# Recognition of a Rhodopseudomonas DNA Polymerase by a Nanobody

The target is a DNA polymerase from Rhodopseudomonas, possibly a single domain of it.

Target sequence: MTTVADMPLDTILARLRAQTDALRAAGVAKLFVFGSRARGDARPDSDLDVLVKMQPDYKLTWKTPLEIGSICEEATGISTQVTLHGDHLKPRFVERIADDLVEAI

Starting nanobody: ELQLVESGGGLVQAGGSLTVSCAASGFTSDDVTDHWSRQAPGKERELVATINSAGSTKYADTVKGRFTISRDNAKNTLYLQMNSLKPEDTAMYYCARMDHGEAITFFWGQGTQVTVSG

Co-folded model of the target and the binder:
């Protein structure tokens, strides 16, 4: 647990990038890390926040976000929260995370 | 910290009843769609029951008439009441939430084991 608690962003990104083929197969076009892990102010128990842009016309199922989150969690050891990119994002949310976004894939 | 934590699993005799619970902490919106899913060893995870923000429910055919999903917004807790349990209901049971607050964000619990014997 202490290794995942102190994991630097570059290590998180490298581990996620190692899963590029699996993430693409699960429908991911782009994946960004945001939040405390991207800013470098994460607490040991902080989640990994990812913003996911899906491939065009990929057919989402109820399991799709779980599949993506599980791939990220297995790669990093950090509990992952998945937010889908789309027109539903409120402007306040977009503004809050805009300076945090770091592209992993 | 936003969390979903399942509890209430255990060993129960066939024909018996059990309620599993999912405590949702840290959430500030009630604009959510929640579900229970389950996974037996060696099988794919299957959707069991859903409840939307308006309280409308849907059930898998394998559990209709036996299981009831409900949500207590005051306690921020999701429930699955399981009656007439069968050995084939043995599985790890997971709750999940799709939160429509500021974005569309998905959360999952770690699961609670239900084992039906006899």

Numbering runs sequentially along each chain, without an antibody scheme. The target's site comprises a strand from Thr80 to Leu84, a hydrophobic patch at Trp62, Pro65 and Leu66, and charged flanks at Asp47 and at Lys90 and Arg96. The nanobody's CDR3 loop pairs with the strand, while its CDR1 and framework meet the patch.

Structures and outcomes alike are computed predictions, with no laboratory measurement behind them. Each candidate is made from the template, the best design so far, and its replacements carry forward only if it outranks that template.

## 1. Glu102 to Asp and Phe106 to Gly

For binding, this pair is predicted to be strongly detrimental, and no reliable pose emerges. Shortening Glu102 may weaken its salt bridges to target Arg92 and Arg96, while glycine removes the ring lying against target Pro65 and Leu84. The effects cannot be separated.

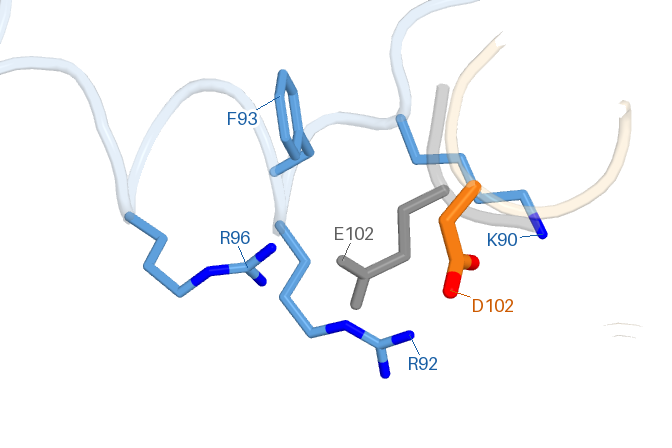
Glu102 to Asp, overlaid on the template pose near target Lys90, Arg92, Phe93 and Arg96, with the old side chain gray, the new orange and target residues blue. Dashes in these pictures mark polar contacts in a single prediction; the description keeps to bonds found in a majority of the models.

## 2. Gly101 to Arg

Benchmarked against the template, this candidate ranks about equally for predicted binding. Glycine and arginine both only graze target Lys90, so the long side chain apparently finds no partner.

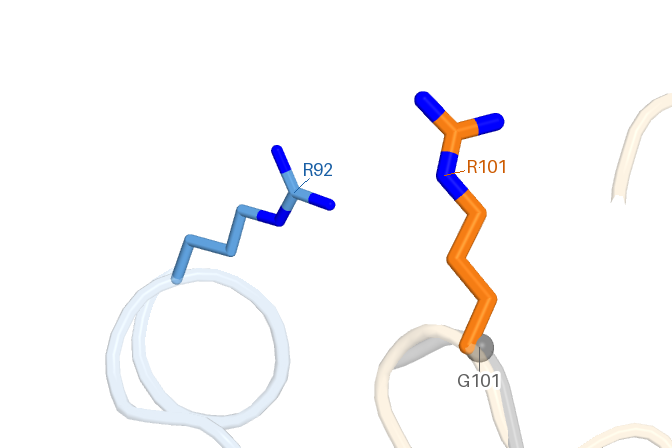
Gly101 to Arg, with target Arg92.

## 3. Ile104 to Leu and Thr105 to Phe

This form is predicted to perform far worse than the template. Ile104 rests against target His88, and Thr105 hydrogen-bonds to target Thr83, which a phenyl ring cannot do. With the candidate's placement uncertain, neither replacement can be blamed alone.

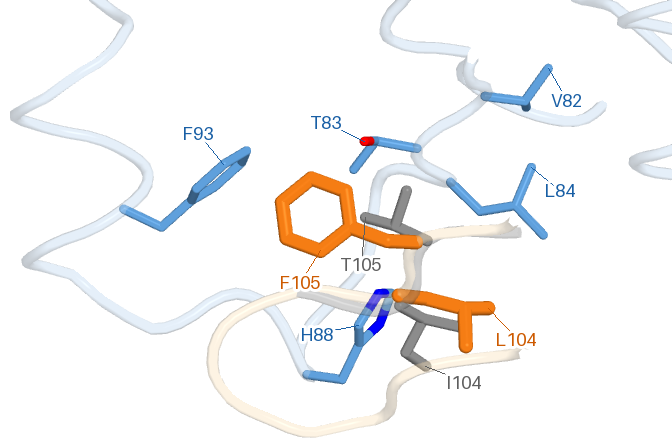
Ile104 to Leu and Thr105 to Phe, with target Thr83, Leu84 and His88.

## 4. Ala103 to Asp

Aspartate here is predicted to be highly detrimental to binding. Ala103 sits against target Phe93, and the candidate has no dependable pose. A carboxylate probably pays heavily for shedding water beside that aromatic ring.

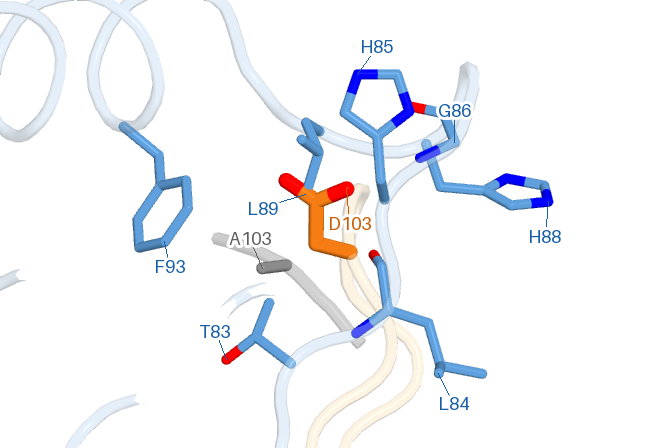
Ala103 to Asp, overlaid on the template pose near target His88, Leu89 and Phe93.

## 5. Phe106 to His

The histidine candidate ranks far below the template for predicted binding. Phe106 touches target Pro65 and Leu84 while its backbone pairs with target Val82. No trustworthy complex results, suggesting that the smaller, polar imidazole suits this nonpolar surface poorly.

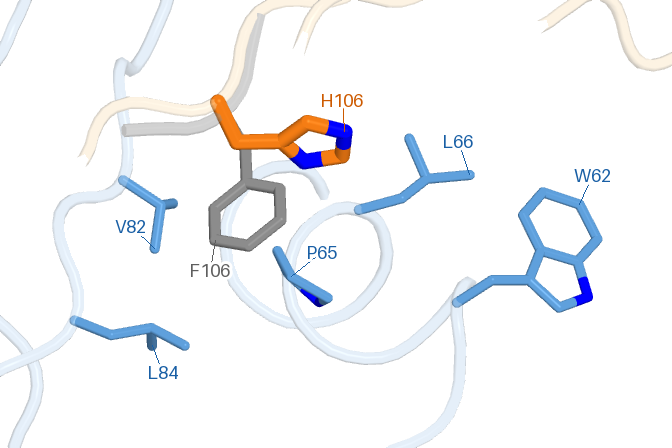
Phe106 to His, overlaid on the template pose near target Pro65, Val82 and Leu84.

## 6. Thr105 to Arg

Against the target, the arginine form is predicted to perform better than the template. Threonine hydrogen-bonds to target Thr83; arginine lies along that residue, hydrogen-bonds to target Gln81 and forms a salt bridge with target Asp49. Binder Phe106 also gains packing against target Val82. Arginine's reach and charge plausibly explain the gain, and this candidate becomes the template.

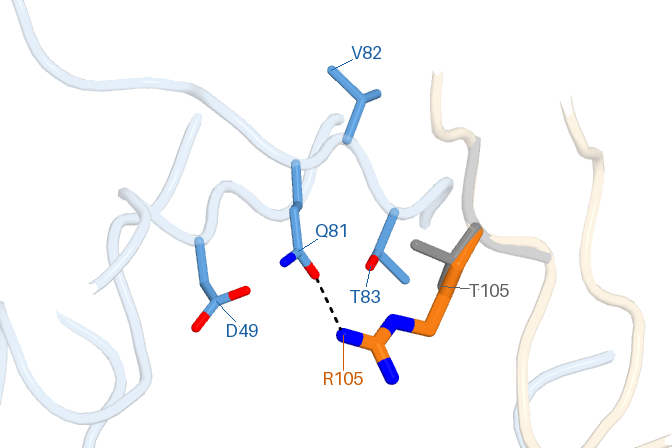
Thr105 to Arg, with target Asp49, Gln81 and Thr83.

## 7. Ile104 to Gln

For predicted binding, glutamine is severely detrimental. Ile104 contacts target His88 and shares a backbone hydrogen bond with target Leu84, whereas the candidate cannot be placed with confidence. An amide probably substitutes poorly for hydrocarbon here.

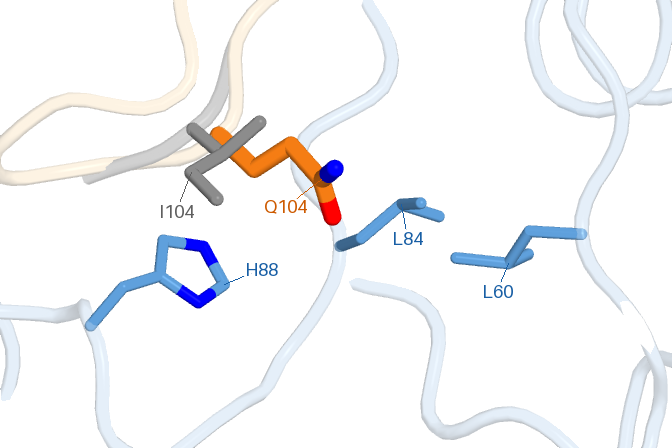
Ile104 to Gln, with target Leu60, Leu84 and His88.

## 8. Ile104 to Leu and Phe107 to Tyr

This candidate ranks roughly level with the template for predicted binding. Leu104 keeps the backbone bond but shifts its packing from target His88 to Leu84. Tyr107 leans on target Gln81 as phenylalanine does, and binder Phe106 loses its packing against target Val82. The replacements may be individually neutral or may cancel.

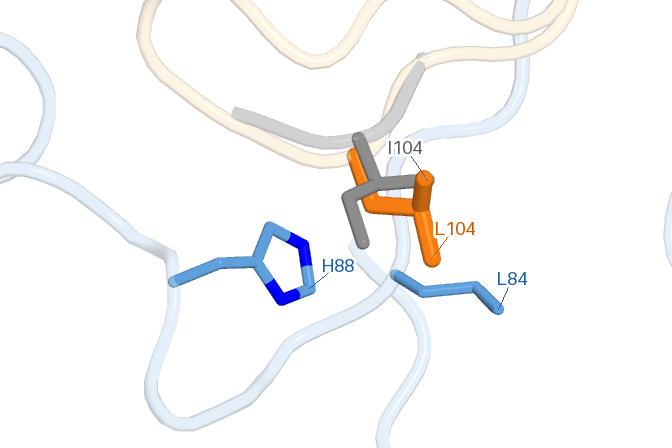
Ile104 to Leu, with target Leu84 and His88.

## 9. Ile104 to Val and Phe107 to Leu

In the prediction, this form performs far worse than the template. Val104 still touches target His88 but loses the backbone bond to target Leu84, and Leu107 scarcely reaches target Gln81. Both side chains are smaller, and either could loosen the pairing with the strand.

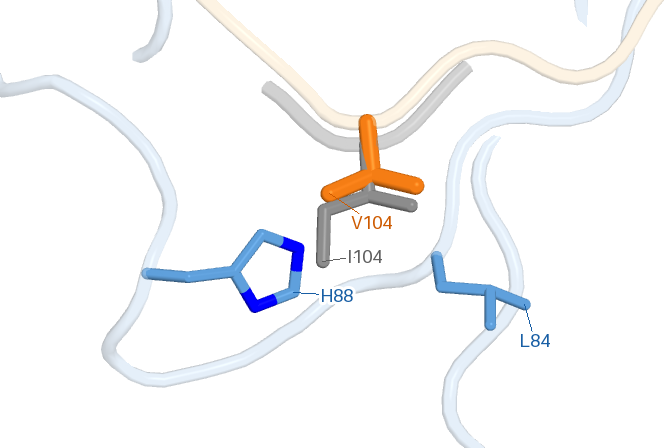
Ile104 to Val, with target Leu84 and His88.

## 10. Phe106 to Tyr

Tyrosine is predicted to be detrimental to binding. It retains contact with target Pro65 and Leu84 and the backbone bond to target Val82, but no longer packs against that valine. The added hydroxyl seems awkward in these nonpolar surroundings.

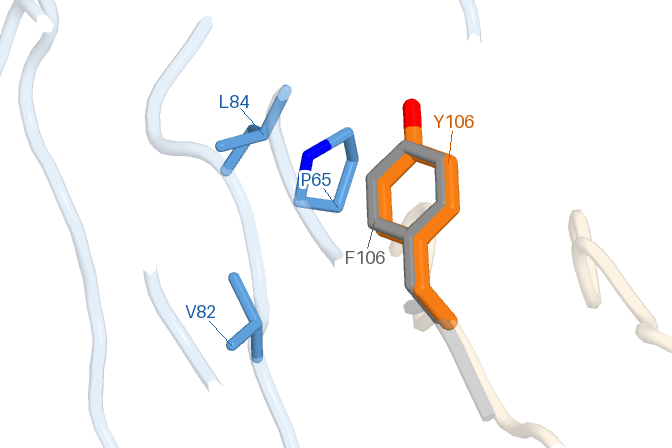
Phe106 to Tyr, with target Pro65, Val82 and Leu84.

## 11. Ile104 to Leu

Compared with the template, leucine alone ranks higher for predicted binding. It preserves the backbone bond and the contact with target His88 and adds packing against target Leu84, although binder Phe106 eases off target Val82. Branching farther from the backbone may give a better fit. This candidate becomes the template, and its result implies that Tyr107 offsets the gain in candidate 8.

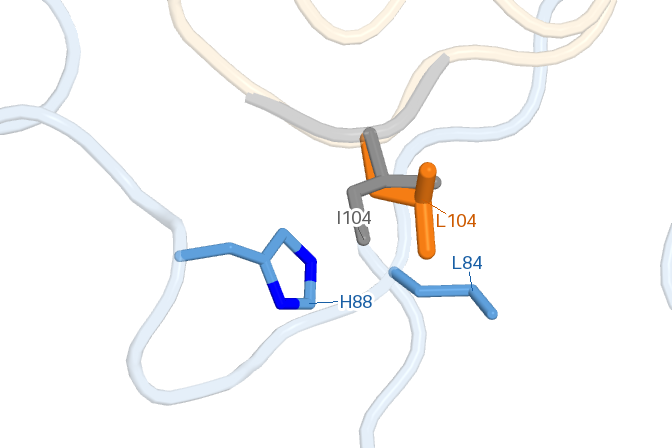
Ile104 to Leu, with target Leu84 and His88.

## 12. Gly101 to Trp and Glu102 to Trp

The double tryptophan form is predicted to perform far worse than the template, with no convincing pose. Both original residues hydrogen-bond to target Lys90 through their backbones, and Glu102 also touches target Phe93 and forms a salt bridge with target Arg96. Added bulk, lost charge or both could be responsible.

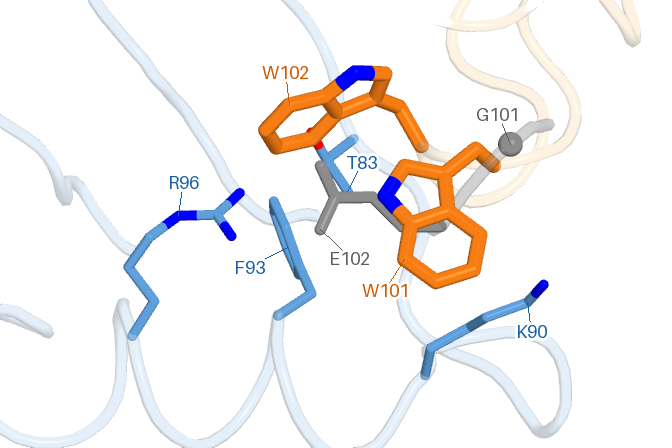
Gly101 to Trp and Glu102 to Trp, overlaid on the template pose near target Lys90, Phe93 and Arg96.

## 13. Leu104 to His

For binding, histidine is predicted to be strongly detrimental. Leucine nestles against target Leu84 and His88, while the candidate's pose is unresolved. As with glutamine, polarity appears unwelcome at this position.

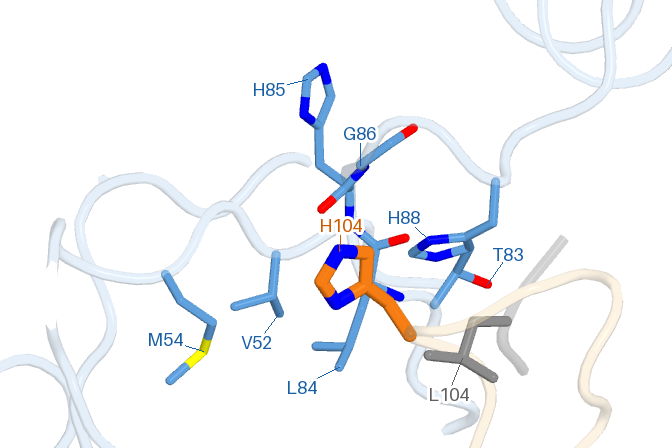
Leu104 to His, overlaid on the template pose near target Val52, Met54, Leu84 and His88.

## 14. Asn52 to Asp and Phe107 to Lys

This candidate ranks above the template for predicted binding and takes its place. Binder position 52, in CDR2, has no lasting target contact before or after. Lys107 keeps phenylalanine's contact with target Gln81 and engages three more target residues: Asp47 by a salt bridge, Ser79 by a hydrogen bond and Thr80 by packing.

Elsewhere, binder Glu1 settles against target Ser46 and Asp47, and binder Phe106 trades target Leu84 for Leu66. Binder Arg105 loses its salt bridge, and binder Trp108 leaves target Pro65. Lysine is the likelier source of the gain, though this pair does not isolate it.

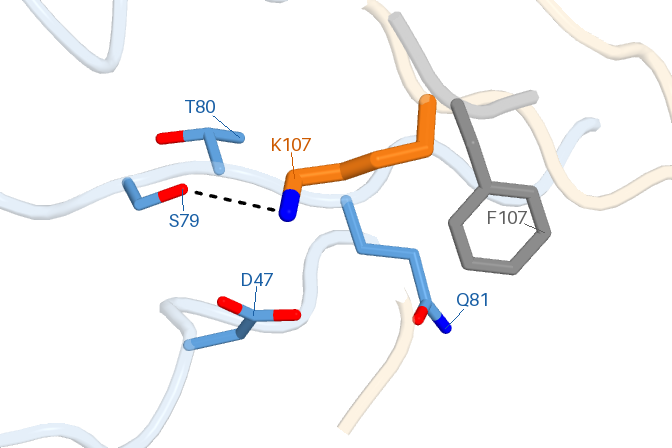
Phe107 to Lys, with target Asp47, Ser79, Thr80 and Gln81.

## 15. Lys107 to Asn

The asparagine form is predicted to perform far worse than the template. It touches and hydrogen-bonds to target Gln81 but gives up target Asp47, Ser79 and Thr80. Since binder Asp52 remains, the drop points to the value of lysine's length and charge.

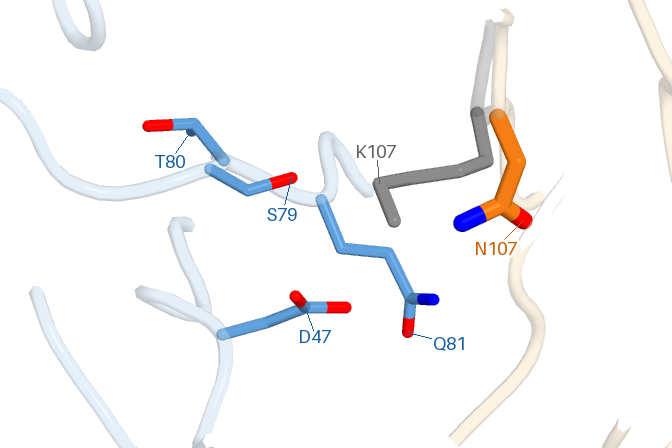
Lys107 to Asn, with target Asp47, Ser79, Thr80 and Gln81.

## 16. His35 to Leu

This CDR1 replacement is predicted to be highly detrimental to binding. Both side chains lie against target Trp62, and binder Trp108 loses contact with target Thr80. The contacts do not readily explain so large a drop.

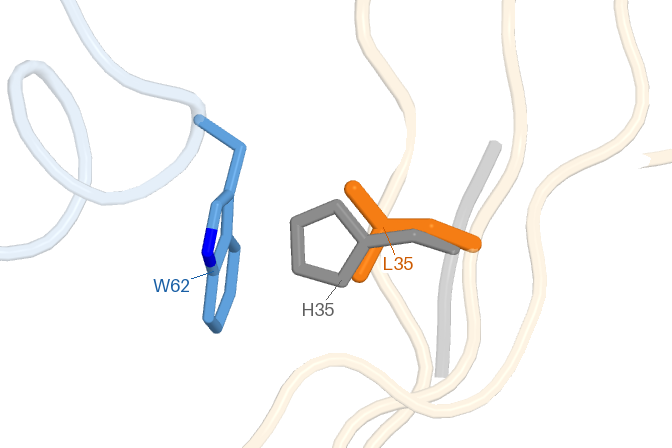
His35 to Leu, with target Trp62.

## 17. Lys107 to Leu

Benchmarked against the template, this candidate ranks far lower for predicted binding. Leucine forfeits lysine's salt bridge and hydrogen bond and only brushes target Gln81, while binder Glu1 loses its hold on target Ser46 and Asp47. A short, branched hydrocarbon seems unable to span this polar surface.

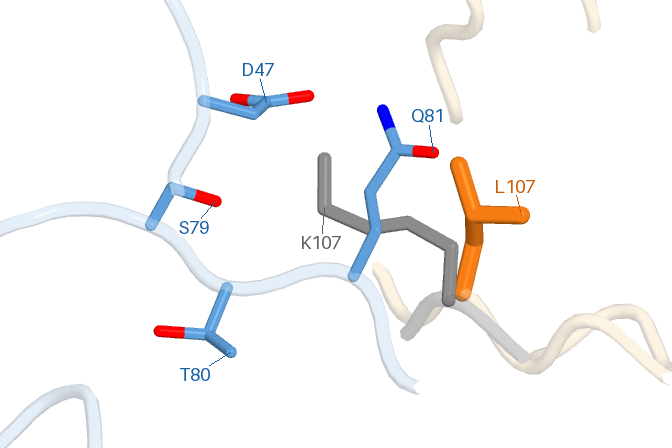
Lys107 to Leu, with target Asp47, Ser79, Thr80 and Gln81.

## What the target wants from a binder

The best design is candidate 14, which ranks far above the start for predicted binding. It carries Asn52 to Asp, Ile104 to Leu, Thr105 to Arg and Phe107 to Lys.

Final nanobody: ELQLVESGGGLVQAGGSLTVSCAASGFTSDDVTDHWSRQAPGKERELVATIDSAGSTKYADTVKGRFTISRDNAKNTLYLQMNSLKPEDTAMYYCARMDHGEALRFKWGQGTQVTVSG

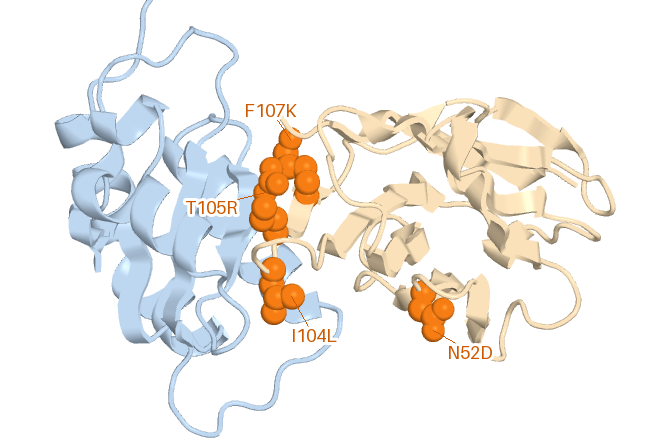
The whole final complex, with the target pale blue, the binder pale orange and side chains that differ from the start as orange spheres.

The predictions favor a CDR3 whose backbone pairs with target Val82 and Leu84, supported by nonpolar side chains: alanine at 103, leucine at 104 and phenylalanine at 106. They favor long, positively charged residues at 105 and 107, although of these only Lys107 holds a salt bridge in the final complex.

Around this core, they support keeping binder His35 against target Trp62 and, less certainly because it never changes alone, binder Glu102 beside target Arg96. They disfavor negative charge at 103, polar side chains at 104 and 106, leucine at 35, and short, uncharged residues at 107.